Client: What is the target, and where does the binder sit?

Consultant: It is HigA, an HTH-type transcriptional regulator and antitoxin from Arcicella. The site runs along its N-terminal helix and the following loop, then onto neighbouring helices. All structures here are computed, and each effect on binding is a judgement from a modelled interface rather than a measurement.

Client: Here is the target sequence: MITIIINKIKRRLDTNYLTPVAMPPSDLLRNEIKERGLKQTDLAEKLGISQPFLNCLLKEKKKVSIELAIRLEEVLDIEAEQWVKLQRLFDKIETRNKTEQSLQNLNISS

And here is the starting design, an 83-residue minibinder: SPGENLTPEEKAAKRKELRDLEKEVRVTNRKRRAYLKKSKAALKKFGDLSPNFRARVQKKLDQVRRDMLEDMRDLAEARGLLQ

Backbone model:
């Protein structure tokens, strides 16, 4: 009985799932495309980028630069500062998570 | 330990194990509370901008709150059994 209870607690003490949360710019961009009924080809043209580059943005393979953030403000009426803040926070969190994974793979934190 | 019958010496060892575990739970709950605080701030800032993001974060918040409650409940039960 006691051993079972202690073991339940020990299993829950694994906090690897407590990764910090950040909204990537792709979540915002995807939501705006959906809510406005936009075609990707038309949006890419208005932003002055290729459709493959827009797809990379939606898949988080390319970042939102300051220049692109200004174009997003002009086209979507969402402040450039908001795009930059989302990208910065997402990059910070992603770097921290990758660093922690690398330390675990090298068995340094044990 | 053999079966569920504990000698006085085994009980003393289990009480020490439980005290150490309570310390680990306190440290873990500090991490959990920091996570809850950051996640609530993220929901306040961004939750209205993406329903999918809101749902993902809320699910994690609920899991973390549940884990905190279950740990505290299980500690209280274990302490009562060892008196």
């Amino acid at each position: 009985m006691i051993t079972i209870i202690i073991n339940k607690i020990k299993r829950r003490l694994d906090t690897n799932y407590l990764t910090p949360v950040a909204m990537p710019p792709s979540d915002l961009l995807r939501n705006e495309i959906k809510e406005r009924g936009l075609k990707q080809t038309d949006l890419a043209e208005k932003l002055g980028i290729s459709q493959p580059f827009l797809n990379c943005l939606l898949k988080e393979k390319k970042k939102v630069s300051i220049e692109l953030a200004i174009r997003l403000e002009e086209v979507l009426d969402i402040e450039a500062e908001q795009w930059v803040k989302l990208q910065r926070l997402f990059d910070k969190i992603e770097t921290r998570n990758k660093t922690e994974q690398s330390l675990q793979n090298l068995n340094i934190s044990s | 330990s053999p079966g569920e019958n504990l000698t006085p010496e085994e009980k003393a060892a289990k009480r020490k194990e439980l005290r150490d575990l309570e310390k680990e739970v306190r440290v873990t709950n500090r991490k959990r509370r920091a996570y809850l605080k950051k996640s609530k701030a993220a929901l306040k800032k961004f939750g209205d901008l993406s329903p999918n993001f809101r749902a993902r974060v809320q699910k994690k918040l609920d899991q973390v709150r549940r884990d905190m409650l279950e740990d505290m409940r299980d500690l209280a039960e274990a302490r009562g059994l060892l008196q």

The first round makes the binder replacements Y35N, F53V and D71Q. What happens?

Consultant: The variant is predicted to bind far more weakly. Originally, binder Y35 rests against target L18 and T19, F53 against target A22 and M23, and D71 forms a salt bridge with target R12. Losing both rings and the charge may be too much, but the variant cannot be placed reliably, so its contacts are unknown.

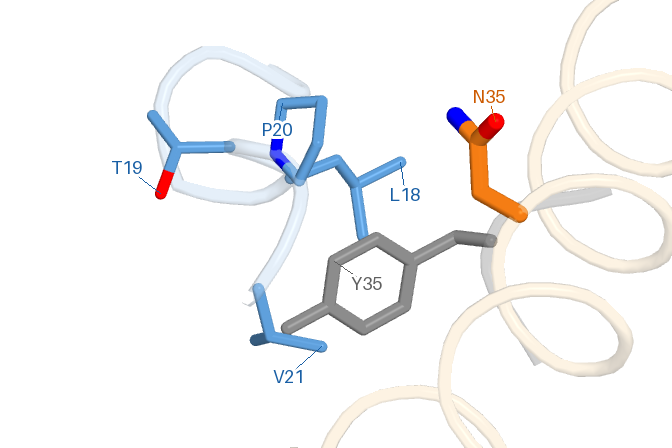
Y35N overlaid on the earlier pose near target L18, T19 and P20, with the old side chain gray, the new one orange and target residues blue. Each close-up shows one of several predicted models, with close polar atoms joined by dashes; a bond that most other predictions lack is treated as absent in the text.

Client: Back on the starting design, what about K31G and F53Y?

Consultant: Predicted binding is about the same, so the start remains the running best. Binder position 31 only grazes the target either way. In the second helix, tyrosine 53 keeps the contacts with target A22 and M23 and adds V21, without a net benefit for the pair.

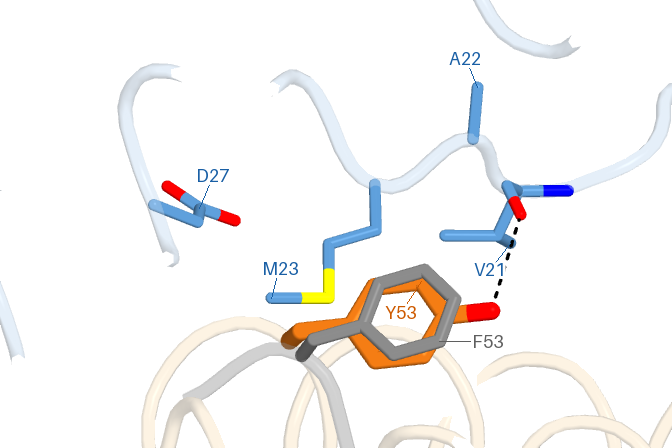
F53Y beside target V21, A22, M23 and D27.

Client: And K14Y with F53Y?

Consultant: This pair is predicted to bind more tightly, and both carry forward. In the binder's first helix, K14 hardly reached the target, whereas Y14 lies against target I2, T3 and I6. Binder Y53 now hydrogen-bonds to the target's V21 backbone. Given the previous round, a ring covering the greasy N-terminal helix is the likelier source of the gain, though neither replacement appears alone.

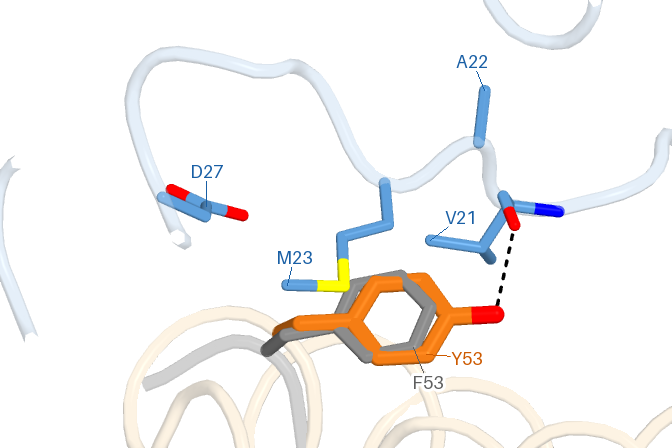
F53Y with target residues V21, A22, M23 and D27.

Client: From there, what do N52E, Y53L and D71N do?

Consultant: Much weaker binding is predicted. The pose shifts, and binder L53 leaves target V21, A22 and M23 for L28, Q82 and L86. Binder N71 holds target R12 by a hydrogen bond instead of a salt bridge, while position 52 loses its faint contact. Slipping off the loop plausibly contributes.

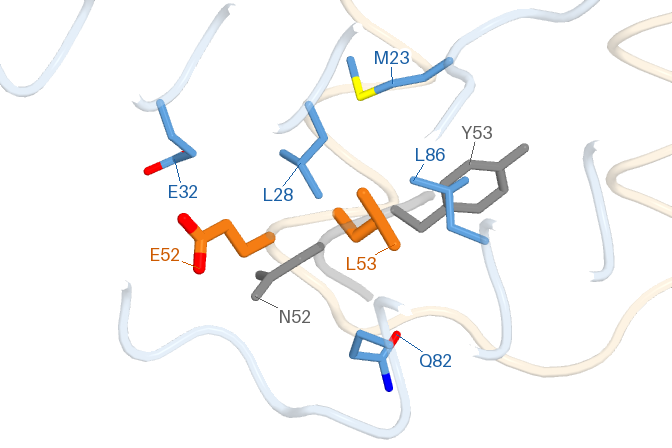
Y53L and N52E near target M23, L28, Q82 and L86, with the old binder overlaid on the new pose.

Client: How does the round with T28N and D74Y go?

Consultant: It is predicted to bind more weakly than the running best. Binder N28 stays against target L13 and adds a hydrogen bond to its backbone. Binder Y74 lies along target K8, I9 and R12, but cannot reproduce the aspartate's salt bridge to R12, which may outweigh that addition.

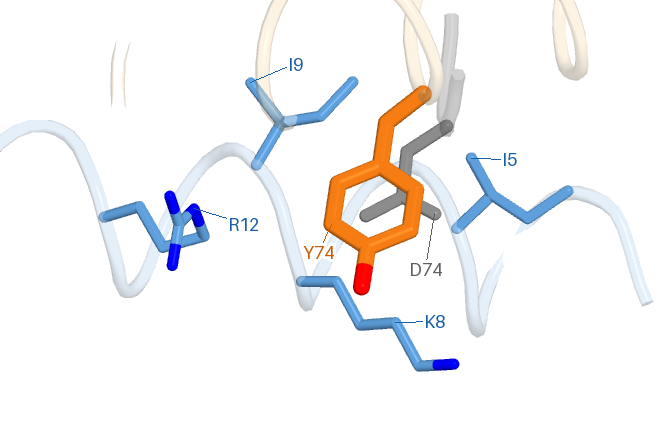
D74Y beside target I5, K8, I9 and R12.

Client: What about R56P with D71N?

Consultant: The prediction is weaker binding. Binder R56 had a salt bridge to target D27 and a hydrogen bond to the A22 backbone. Proline offers neither and tends to disrupt helices. Binder N71 again gives up the charge pairing with target R12, and the pose shifts.

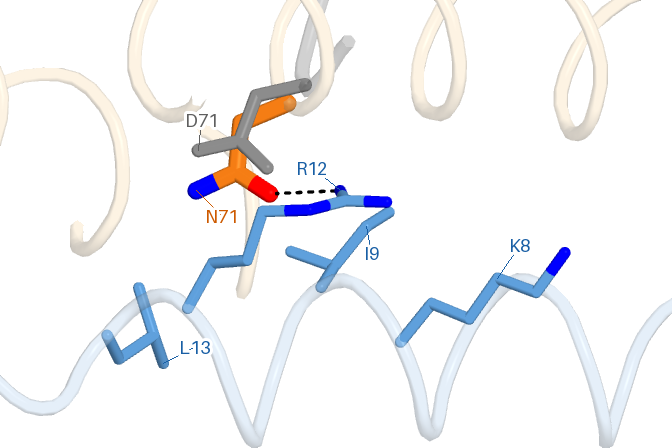
D71N near target I9 and R12, with the old binder overlaid on the new pose.

Client: And P51I with Y53H?

Consultant: That variant is expected to bind far more weakly. Binder H53 touches target M23 and L86 but loses V21, including its backbone hydrogen bond, and A22. Binder position 51 drops a marginal contact with target N31, while binder F46 and L49 come away from target M23. The grip on this end of the loop appears to loosen.

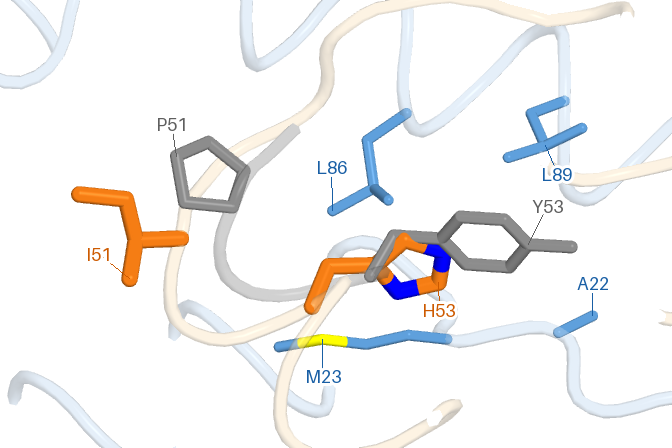
Y53H and P51I near target A22, M23 and L86, with the old binder overlaid on the new pose.

Client: What comes of L6F, A42Y and D74E?

Consultant: They are predicted to bind more tightly together, giving a new running best. Binder positions 6 and 42 previously had no lasting contact. Now F6, in a loop, meets target I2, and Y42, in the first helix, covers target P20, V21, A22 and I93. Binder E74 preserves the salt bridge to target R12. The rings probably help by burying more nonpolar surface, but the credit cannot be divided.

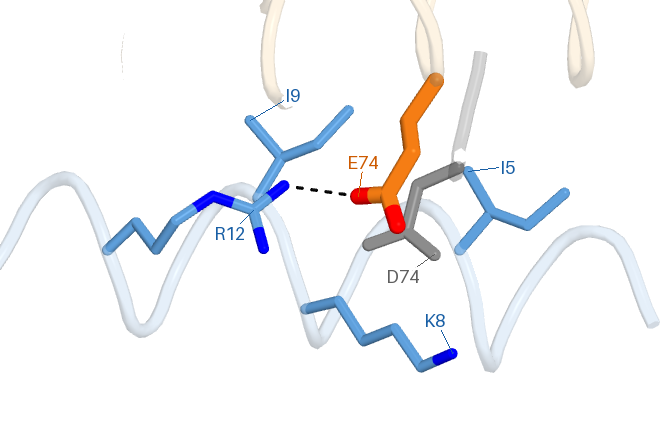
D74E beside target I5, K8, I9 and R12.

Client: Then Y42L, F46G and E74D?

Consultant: Predicted binding falls steeply. Binder L42 loses the tyrosine's contacts, and G46 has no side chain to fill the phenylalanine's place against target A22, M23, L86 and L89. Binder D74 keeps the same partners as glutamate, which points toward the missing rings.

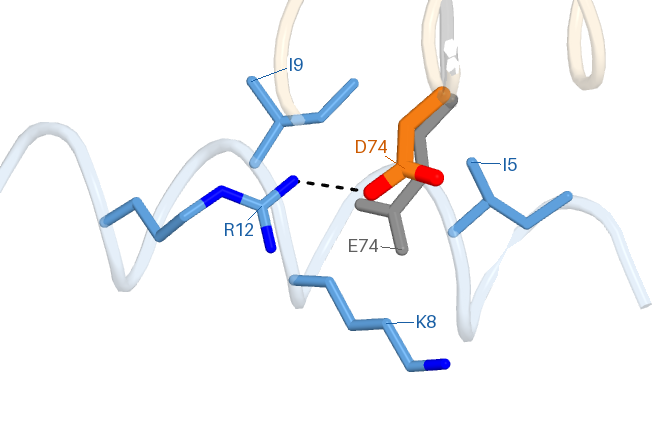
E74D near target I5, I9 and R12, with the old binder overlaid on the new pose.

Client: How do S39N and V57I fare?

Consultant: The design is predicted to bind more weakly. Binder S39 only brushed target P20, whereas N39 hydrogen-bonds to the target's V21 backbone, and binder I57 newly touches that valine. However, binder Y42 loses target P20 and V21, so the new contacts may come at the expense of existing ones.

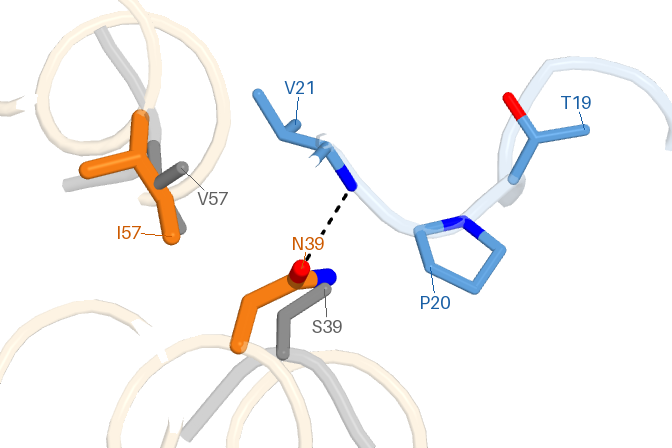
S39N and V57I beside target T19, P20 and V21.

Client: What if S39N comes with K31G?

Consultant: Weaker binding is predicted here too. Binder N39 makes the same backbone bond, and position 31 still only skims target L18. Meanwhile binder Y35 loses target P20, and binder Y42 loses target V21 and A22. Poorer aromatic coverage of the loop is a possible cause.

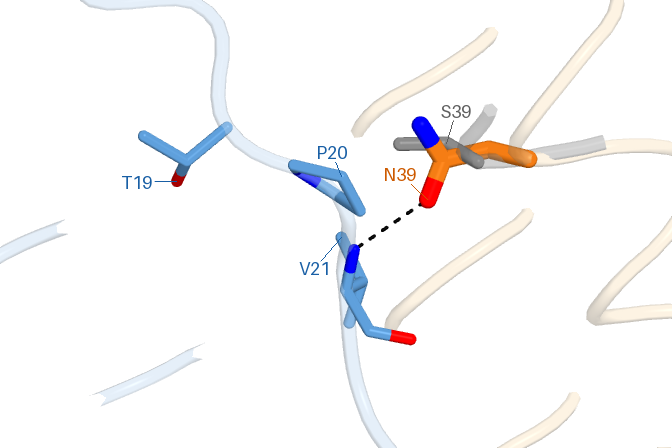
S39N beside target T19, P20 and V21.

Client: And E17Q with N52K?

Consultant: This one is expected to bind more weakly. Binder Q17 still rests on target I6 but, being neutral, loses the salt bridge to target K10. Binder K52 gains only a glancing contact with target D27. The lost charge may matter, although binder Y42 also slips off target V21 and A22.

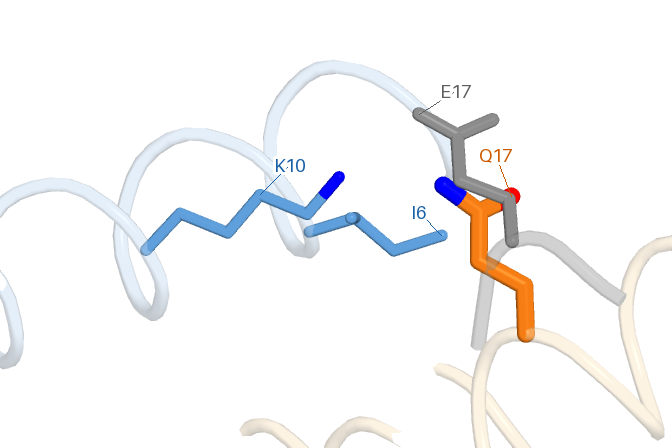
E17Q beside target I6 and K10.

Client: What happens with Y35Q, D71G and E77K?

Consultant: Modelled binding is far weaker. Binder Q35 trades the ring's coverage of target L18, T19 and P20 for backbone hydrogen bonds and packing against L18 alone. Binder G71 loses the salt bridge to target R12. Binder K77 still touches target I5, but brings positive charge toward an already basic helix. Any of these could contribute.

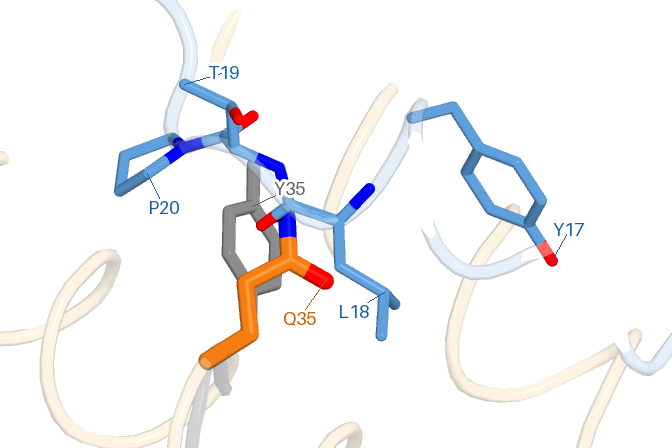
Y35Q near target L18, T19 and P20, with the old binder overlaid on the new pose.

Client: What about S39N with V64A?

Consultant: Predicted binding is essentially unchanged, so neither is kept. Binder N39 again bonds to the target's V21 backbone, while position 64 is marginal as either valine or alanine. The extra hydrogen bond brings no net gain in this pairing.

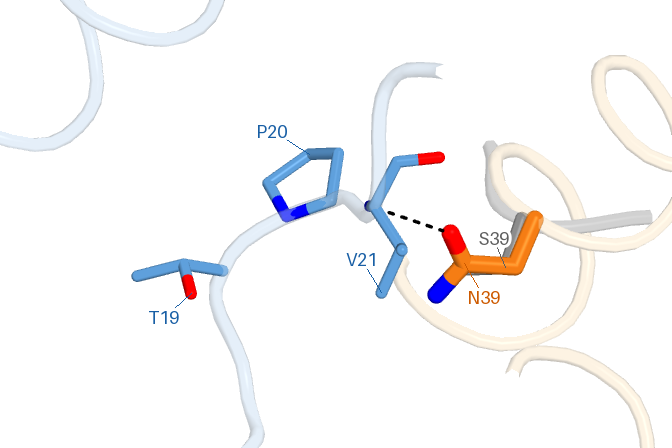
S39N with target residues T19, P20 and V21.

Client: And S39N with L61I?

Consultant: This combination is predicted to bind more tightly and becomes the running best. Binder N39 bonds to the target's V21 backbone, while binder Y42 keeps its loop contacts and adds target L89. Binder position 61 has no stable target contact before or after. It might adjust the binder's own packing, but the contacts do not explain why this pairing does better.

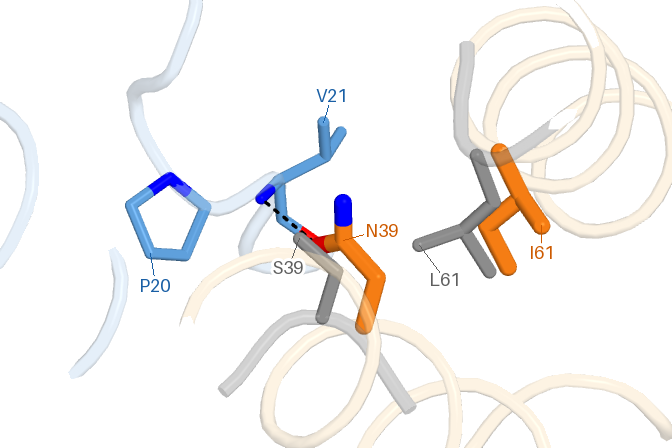
S39N and L61I with target P20 and V21.

Client: On that design, what do E24D, V64Y and E74I do?

Consultant: They weaken predicted binding. The shorter binder D24 scarcely reaches target L13, and binder I74 keeps target K8 and I9 but loses I5 and the R12 salt bridge. Binder Y64 gains hydrogen bonds to the backbone of target Y17 and T19, apparently too little to compensate.

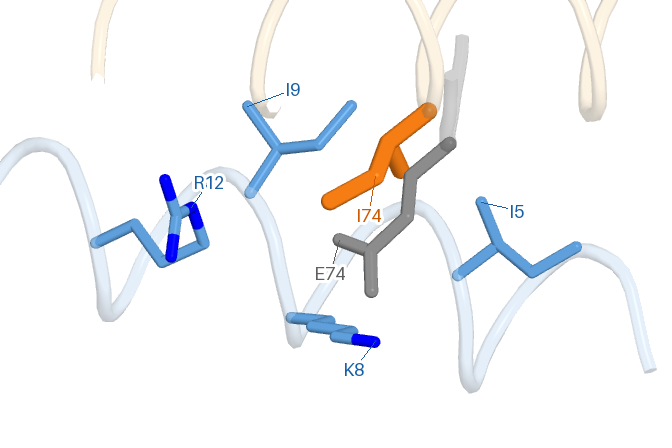
E74I beside target I5, K8, I9 and R12.

Client: How about N39I and L81F?

Consultant: The variant is predicted to bind more weakly. The isoleucine side chain at binder 39 cannot hydrogen-bond to target V21, and binder Y35, K38 and Y42 all lose target P20. Binder F81 keeps target M1 but exchanges I2 for I5. Either replacement could be responsible.

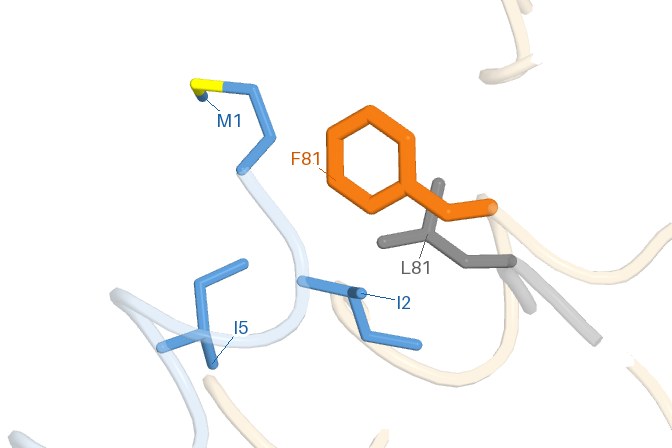
L81F beside target M1, I2 and I5.

Client: And L18V with K31L?

Consultant: Predicted binding stays about level, and the running best stands. Binder V18 largely withdraws from target I6, which the leucine touched, while binder position 31 remains peripheral. Binder T28 and R32 pick up target Y17, perhaps offsetting the loss.

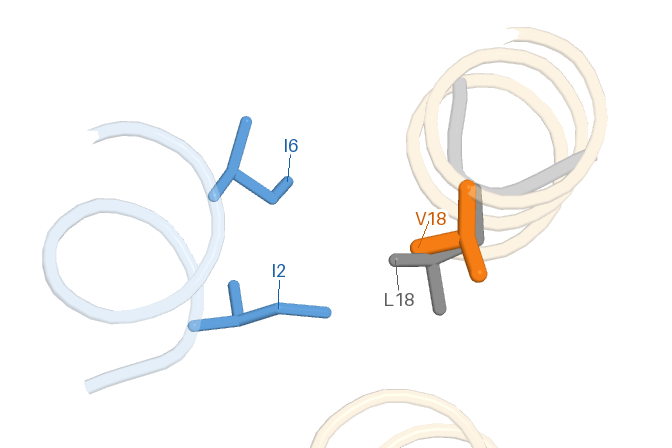
Binder replacement L18V beside target I2 and I6.

Client: Which design is best overall?

Consultant: The one from round fifteen, carrying L6F, K14Y, S39N, A42Y, F53Y, L61I and D74E. It is predicted to bind far more tightly than the start, with a confidently modelled interface. Its sequence is: SPGENFTPEEKAAYRKELRDLEKEVRVTNRKRRAYLKKNKAYLKKFGDLSPNYRARVQKKIDQVRRDMLEDMRELAEARGLLQ

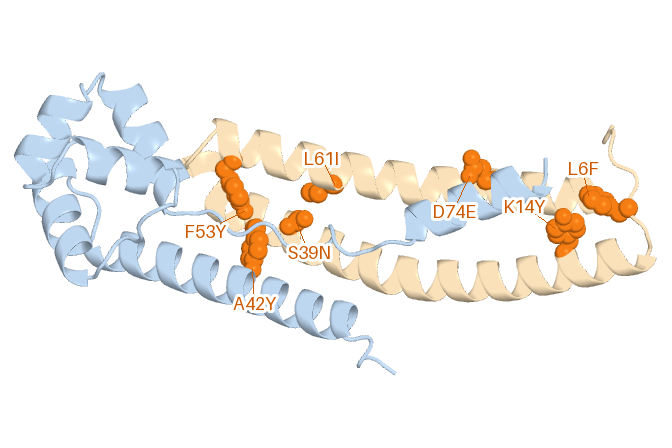
The whole final complex, with the target pale blue, the binder pale orange and side chains that differ from the start as orange spheres.

Client: So what does this target want from a binder?

Consultant: The predictions favor nonpolar cover along the target's N-terminal helix, with binder F6, Y14, L21, L75, L81 and L82 around target I2, I6 and I9. They also favor acids facing that helix's basic residues: binder E17 for target K10, and D71 plus glutamate or aspartate at 74 for target R12.

Along the target's loop from L18 to M23, they favor large aromatics at binder 35, 42, 46 and 53, with binder R56 pairing with target D27 just beyond. Binder Y53 and N39 hydrogen-bond to the target's V21 backbone, though designs gaining N39 improve only when L61I accompanies it.

The predictions argue against shrinking those rings, removing those acids, putting proline at binder 56, or adding contacts that displace binder Y42 from the loop. Since replacements always come in groups, these are patterns across rounds rather than isolated effects.